Target, tail assembly chaperone: MAAKNATPYVHIVEIEGVEKKINLKPFGSVPSGVIRRNRKNPEEGMWEIFEWGAVSEADLAVFDELPLTEVEDLFTAWQEAGQVTVGE

Starting nanobody, numbered sequentially along the chain: QVQLQESGGGLVQPGGSLRLSCAASGTTKSLLYMGWYRQAPGKERELVASISLSIFIEYAESVEGRFTISRDNVKNTLYLQMNSLKPEDTAMYYCRDDLRGSWGQGTQVTVSS

The predicted pose of the binder on its target:
């Protein structure tokens, strides 16, 4: 069971008129090794981050249907949600 | 679509510094795949620095340690801080949205004593 502090980030997309969800681990939890190993290979970095972050294989399947411009939107929203600052 | 406008070029002596800016308009989205390129006369356009997903930064070997790429997400503006400039850095510098393939018009950097 996921603990309350491990609540996934939920991204909502529409694919062919159907609303679907992508459940990802909080971005702030990404292991630093994923970033370090991929410093000079952004394509592999993107894949390793998503493979780490996806809660289930179903989430990767939805991700695989996204055009790259929507992947950019997903990354933006996911990173922003992970940067929540109390008391701003 | 996305429109890119560079600024900050000019004439500078060797060892000097310049800061280039690239303002993006025509979109409200944060542009996460951006790069600086340059073209000297008679040469092909080459990558100088890129930033991907706000996480991955790459530099051409010839500028590593001297140039710093950064981005202001609120202003949707890409920067290139250029220190310890050399005559070999003389070129037209272009900003590019690497995902969409959009180019700016370029800003000239000339390093001459």
């Amino acid at each position: 069971m996921a603990a309350k502090n491990a609540t996934p980030y939920v991204h909502i997309v529409e694919i062919e008129g159907v609303e679907k969800k992508i459940n990802l681990k909080p971005f702030g939890s990404v292991p630093s090794g994923v970033i370090r190993r991929n410093r000079k290979n952004p394509e592999e970095g993107m894949w390793e981050i998503f493979e780490w972050g996806a809660v289930s294989e179903a989430d990767l399947a939805v991700f695989d249907e996204l055009p790259l411009t929507e992947v950019e939107d997903l990354f933006t929203a996911w990173q922003e949600a992970g940067q929540v600052t109390v008391g701003e | 679509q996305v429109q890119l406008q560079e600024s900050g070029g000019g004439l500078v002596q060797p060892g000097g510094s310049l800061r280039l800016s690239c303002a993006a308009s025509g979109t409200t989205k944060s542009l996460l795949y951006m790069g600086w390129y340059r073209q000297a006369p008679g040469k092909e356009r080459e990558l100088v620095a890129s930033i991907s997903l706000s996480i991955f930064i790459e530099y051409a070997e010839s500028v590593e340690g001297r140039f710093t790429i950064s981005r202001d997400n609120v202003k949707n503006t890409l920067y290139l801080q250029m220190n310890s400039l050399k005559p070999e850095d003389t070129a037209m510098y272009y900003c590019r949205d690497d995902l969409r393939g959009s180019w700016g018009q370029g800003t000239q950097v000339t390093v001459s004593s």

All structures and outcomes described here come from computed predictions of the interface, not from measurements.

## Candidate 1: L32F/S52R/L53E

The mutations enlarged the binder's L32 in CDR1 and put charges at S52 and L53 in CDR2. The starting design, the first parent, had no reliable docked position, so the old residues had no assignable partners. The predicted consequence was weaker binding. The candidate was also poorly placed, leaving the cause unknown.

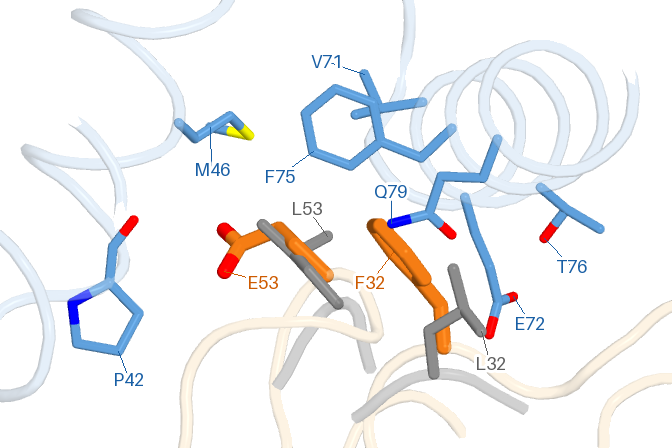
L53E and L32F near target P42, M46, E72 and F75, with old side chains gray, new ones orange and target residues blue. Here and below, any dashes link polar atoms that lie close in one sampled model; a bond that most other predictions lack is treated as absent in the text.

## Candidate 2: L53F/I55A

This pair made one aliphatic CDR2 residue aromatic and trimmed another to a methyl group; neither had known contacts. When it was introduced into the parent, predicted binding declined. No dependable complex emerged to explain why.

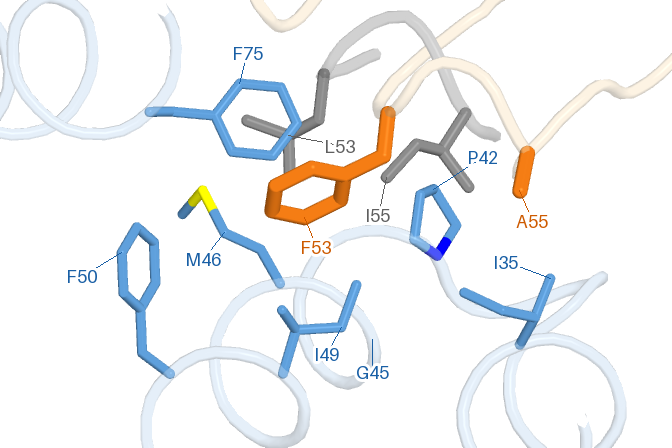
L53F and I55A near target I35, M46, I49 and F75.

## Candidate 3: S30K

A long, positive lysine replaced a CDR1 serine with no established partner. The modelled grip on the target neither tightened nor loosened appreciably, and the parent was retained. The added charge did not settle the binder's placement.

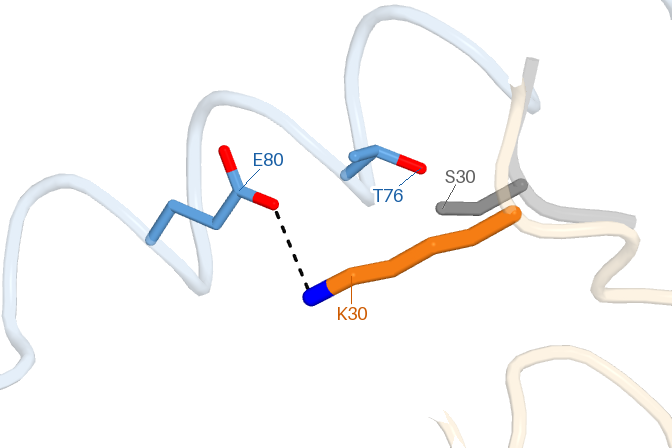
S30K near target T76 and E80.

## Candidate 4: S54L/F56S

These mutations added a hydrophobic side chain to CDR2 and removed an aromatic ring two positions along, both at sites with undefined contacts. Predicted engagement with the target faded. Losing the ring may have cost useful nonpolar surface, but the docking was too uncertain to tell.

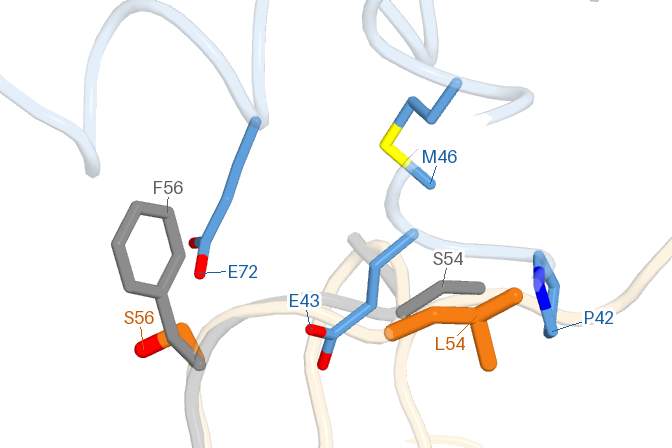
F56S and S54L near target P42, E43, M46 and E72, with the old binder laid onto the new pose.

## Candidate 5: S30W/F56P/E58F

Aromatic rings entered CDR1 and CDR2, while proline replaced the binder's F56. None of the old residues had a trustworthy position against the target. What the trio did to predicted binding was weaken it. Proline may have distorted CDR2, though no mutation could be singled out in another ill-defined complex.

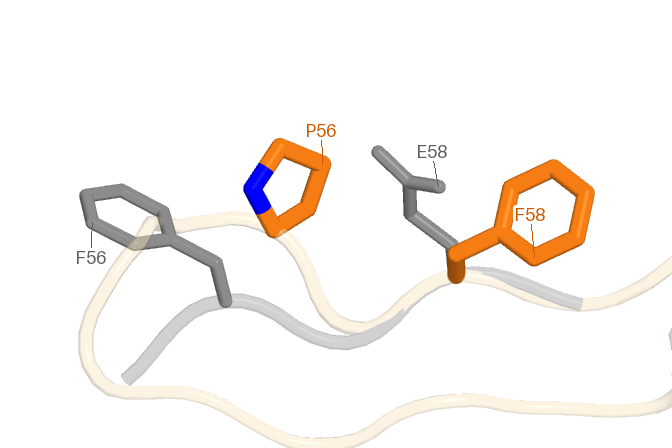
F56P and E58F, with the old binder laid onto the new pose and no target residue close enough to draw.

## Candidate 6: S54G

Glycine removed a CDR2 side chain of unknown role and gave the backbone more freedom. The computed consequence was essentially preserved binding, and the starting design remained the parent. How it met the target was still unresolved.

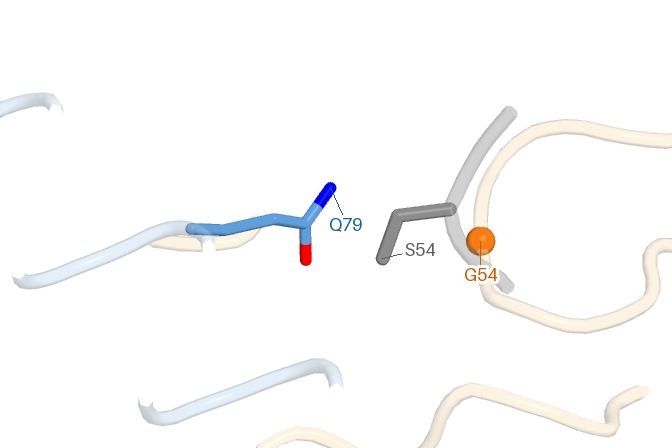
S54G near target Q79.

## Candidate 7: K29R/S30I/S52A

In CDR1, lysine became arginine and serine became isoleucine; in CDR2, S52 lost its hydroxyl. All three had lacked defined partners. With these mutations, predicted binding improved greatly, and the candidate became the parent.

The binder now adopted a well-defined position on a largely helical surface. Its R29 formed a salt bridge with target D73, hydrogen-bonded to the backbone of target T69, and lay against T69, E72 and D73. Binder I30 grazed target E72, F75, T76 and Q79, while A52 rested on target P42. Arginine's broad guanidinium group can serve a carboxylate and a backbone carbonyl together, making it a plausible anchor, although its contribution was not isolated.

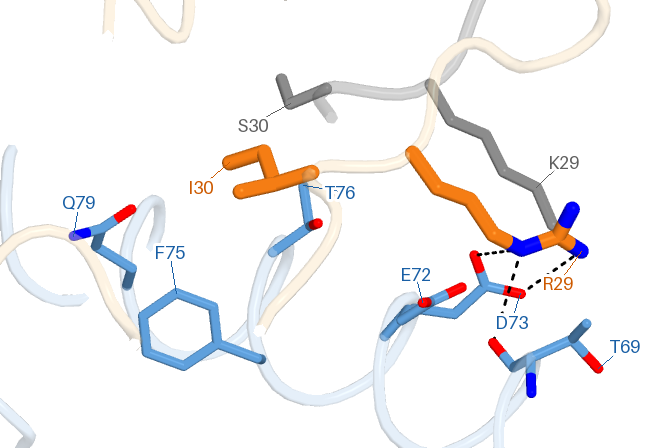
K29R and S30I near target T69, E72, D73, F75 and T76.

## Candidate 8: E58P

The binder's E58, in CDR2, had rested against target P42. With proline in its place, the modelled grip loosened sharply. The complex was no longer well defined. Proline lacks a backbone NH and restricts the chain's geometry, so it may have disturbed the segment that presented CDR2 to the target.

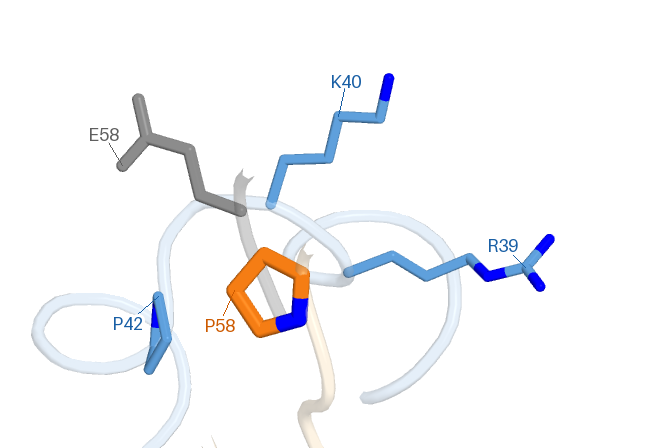
E58P near target R39, K40 and P42.

## Candidate 9: I57K/D98N

The binder's I57, in CDR2, had only brushed target R39, K40 and P42, and its D98, in CDR3, had no consistent partner. The variant's predicted engagement intensified, and both mutations were carried forward.

The contacts did not explain the gain: K57 brushed the same residues, and N98 still had no regular contact. Both mutations made the binder more positive, which might suit a target that is acidic overall, though the nearby target R39 and K40 are themselves positive.

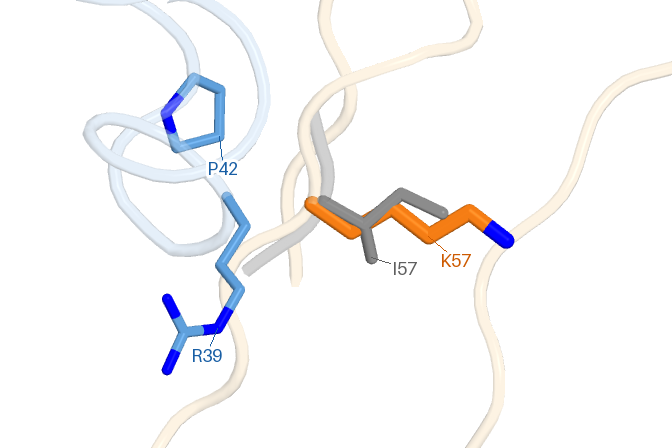
I57K near target R39 and P42.

## Candidate 10: A52S

This mutation restored the original serine in CDR2, where alanine had leaned on target P42. Its predicted effect was to strengthen binding, and the candidate became the parent.

Binder S52 kept the contact and added a hydrogen bond to the backbone of target P42. A backbone-to-backbone hydrogen bond also appeared between binder K57 and target R39. The small hydroxyl probably helped seat CDR2 more precisely. The result suggested that the advance in candidate 7 had come from one or both CDR1 mutations.

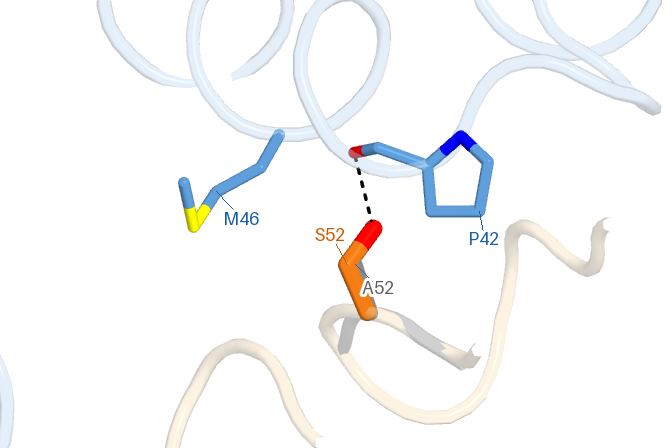
A52S near target P42 and M46.

## Candidate 11: R29F/Y33N/I55L

In the parent, binder R29 had bonded to target T69 and D73, Y33 had covered target P42, E43 and M46, and I55 had touched target I35. The predicted consequence of replacing all three was much weaker binding. The candidate lost its defined placement. Phenylalanine could supply neither of arginine's polar bonds, asparagine offered less surface than tyrosine, and leucine branched differently from isoleucine; any of these could have contributed.

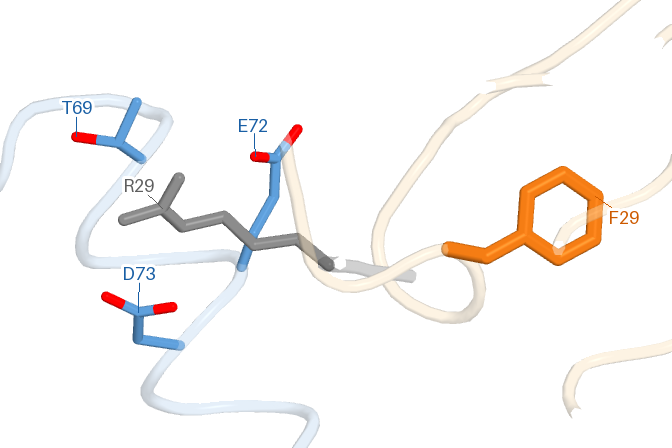
R29F near target T69, E72 and D73, with the variant laid onto the earlier design's pose.

## Candidate 12: L32Y/L53W

The binder's L32 had nestled against target M46, V71, E72 and F75, and its L53 against target M46, I49 and F75. When both became large aromatics, predicted binding declined steeply. No reliable arrangement remained. The two leucines had shared one mostly hydrophobic patch, which may have had too little room for both rings.

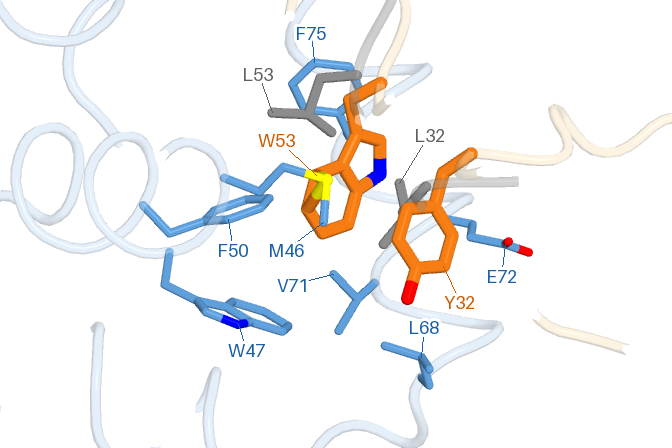
L53W and L32Y near target M46, V71, E72 and F75.

## Candidate 13: L31M/I55T

Binder L31 had just skimmed target E72, whereas I55 had made a nonpolar contact with target I35. The variant's modelled grip loosened greatly, and its position became uncertain. Threonine kept isoleucine's branching but was smaller and polar, a plausibly poorer match for target I35. An effect of methionine on CDR1 could not be excluded.

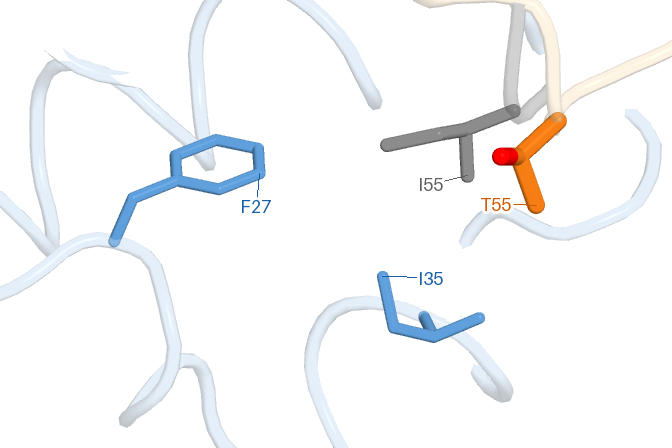
I55T near target F27 and I35, with the variant laid onto the earlier design's pose.

## Candidate 14: Y33N

This CDR1 mutation, now made alone, removed the ring that had lain across target P42, E43 and M46. Predicted engagement faded. Binder N33 only just reached the same three residues, suggesting that tyrosine's broad surface mattered. The loss was smaller than in candidate 11, so R29F, I55L or both had probably added to that decline.

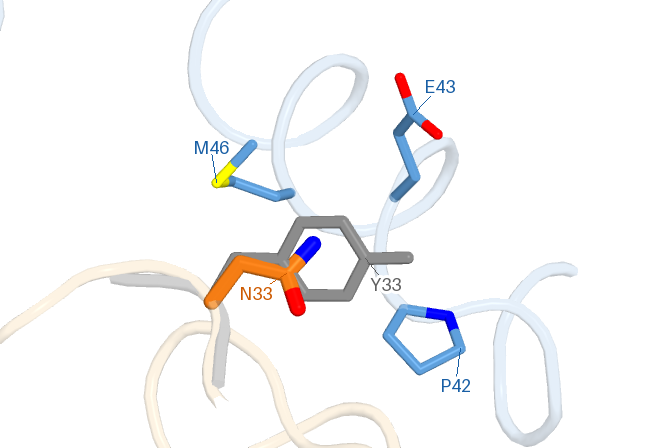
Y33N near target P42, E43 and M46.

## Candidate 15: L32S

A small polar residue replaced the binder leucine that had met target M46, V71, E72 and F75. The computed effect was to weaken binding.

Of those partners, S32 kept only E72, to which its backbone formed a hydrogen bond. Elsewhere, the backbone of binder L53 bonded to target Q79, binder I55 reached target F27, and binder L99 met target E72. However, binder F56 and L99 both lost target M46, and binder R29 no longer lay snugly against target D73. The new contacts apparently could not compensate for the loss of hydrophobic cover around target M46.

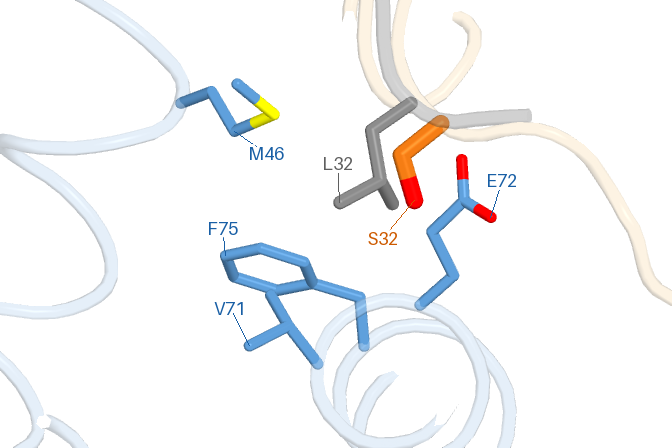
L32S near target M46, V71, E72 and F75.

## Candidate 16: I30W/L31K/Y33Q

In CDR1, I30 had grazed target E72 and T76, L31 had grazed target E72, and Y33 had spanned target P42, E43 and M46. The predicted consequence of the three mutations was far weaker binding.

Binder W30 and K31 made only glancing contact with target E72, and the lysine gained no salt bridge. Binder Q33 retained only target E43. Losing the tyrosine ring probably hurt, as in candidate 14, but the other mutations may have deepened the loss.

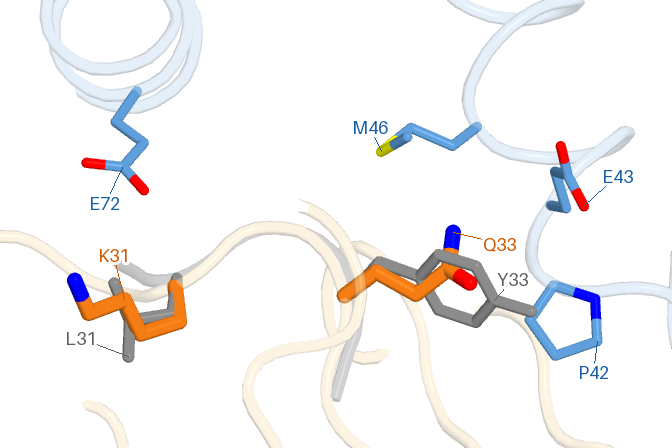
Y33Q and L31K near target P42, E43, M46 and E72.

## Candidate 17: R29K/L32A/L53Y

These mutations replaced the arginine bonded to target T69 and D73 and both leucines that shared target M46 and F75. When they were introduced, predicted binding fell sharply. The docking became unreliable. Lysine kept the charge but not arginine's bonding geometry, alanine probably left a gap, and tyrosine may have crowded the patch; their effects could not be separated.

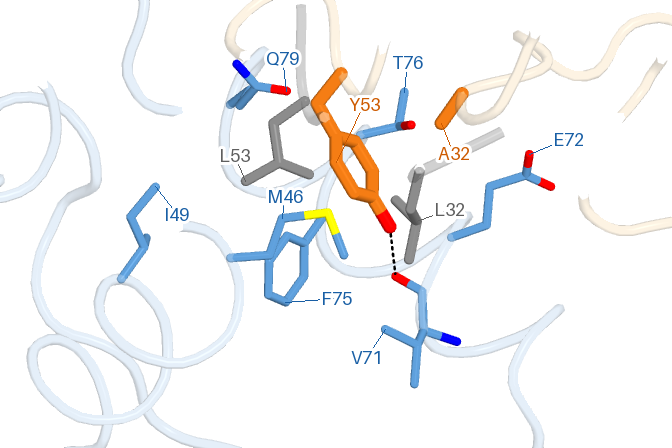
L53Y and L32A near target M46, I49, V71 and F75.

## Candidate 18: F56N

The binder's F56, in CDR2, had fitted among target I35, N38, P42, G45, M46 and I49. With asparagine there, the modelled grip loosened drastically, and the complex lost its definition. A small amide presumably could not fill the largely nonpolar hollow that had held the ring.

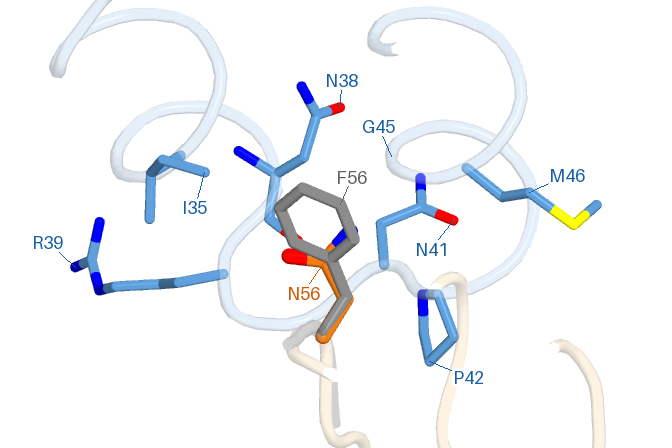
F56N near target I35, N38, P42, G45 and M46, with the variant laid onto the earlier design's pose.

## The resulting design

Candidate 10 was the best overall, with a confidently modelled interface and far better predicted binding than the start. It carried K29R/S30I/I57K/D98N, position 52 having returned to serine.

Final sequence: QVQLQESGGGLVQPGGSLRLSCAASGTTRILLYMGWYRQAPGKERELVASISLSIFKEYAESVEGRFTISRDNVKNTLYLQMNSLKPEDTAMYYCRDNLRGSWGQGTQVTVSS

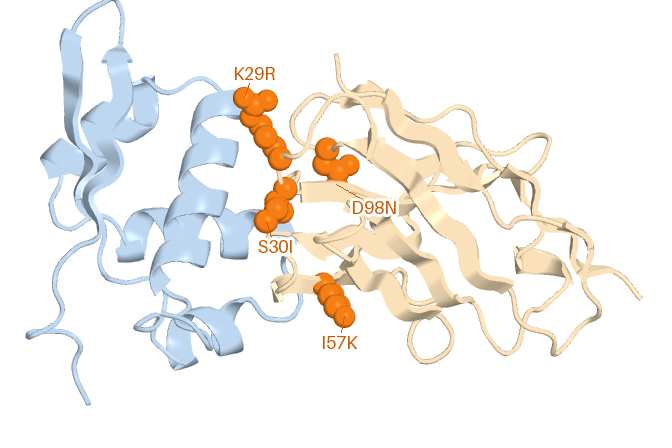
The whole final complex, with the target pale blue, the binder pale orange and side chains that differ from the start as orange spheres.

## What the target wants

The predictions favored a hydrophobic center around target M46, edged by polar bonds. Single mutations supported aromatic rings at binder 56 and 33, leucine at 32, and serine over alanine at 52, where a hydroxyl reached the target backbone. Binder L53 and I55 extended the nonpolar surface, though they were only changed alongside other residues.

At the rim, the models favored arginine at binder 29, facing target T69 and D73, and a backbone at 57 able to pair with target R39. Three binder residues that were never mutated completed the interface: L99 against target M46 and L68, R100 in a salt bridge with target E72, and framework E64 in another with target K40.

The predictions argued against small polar replacements at binder 32, 33 or 56, against proline at 58, and against bulky aromatics at 32 and 53 together.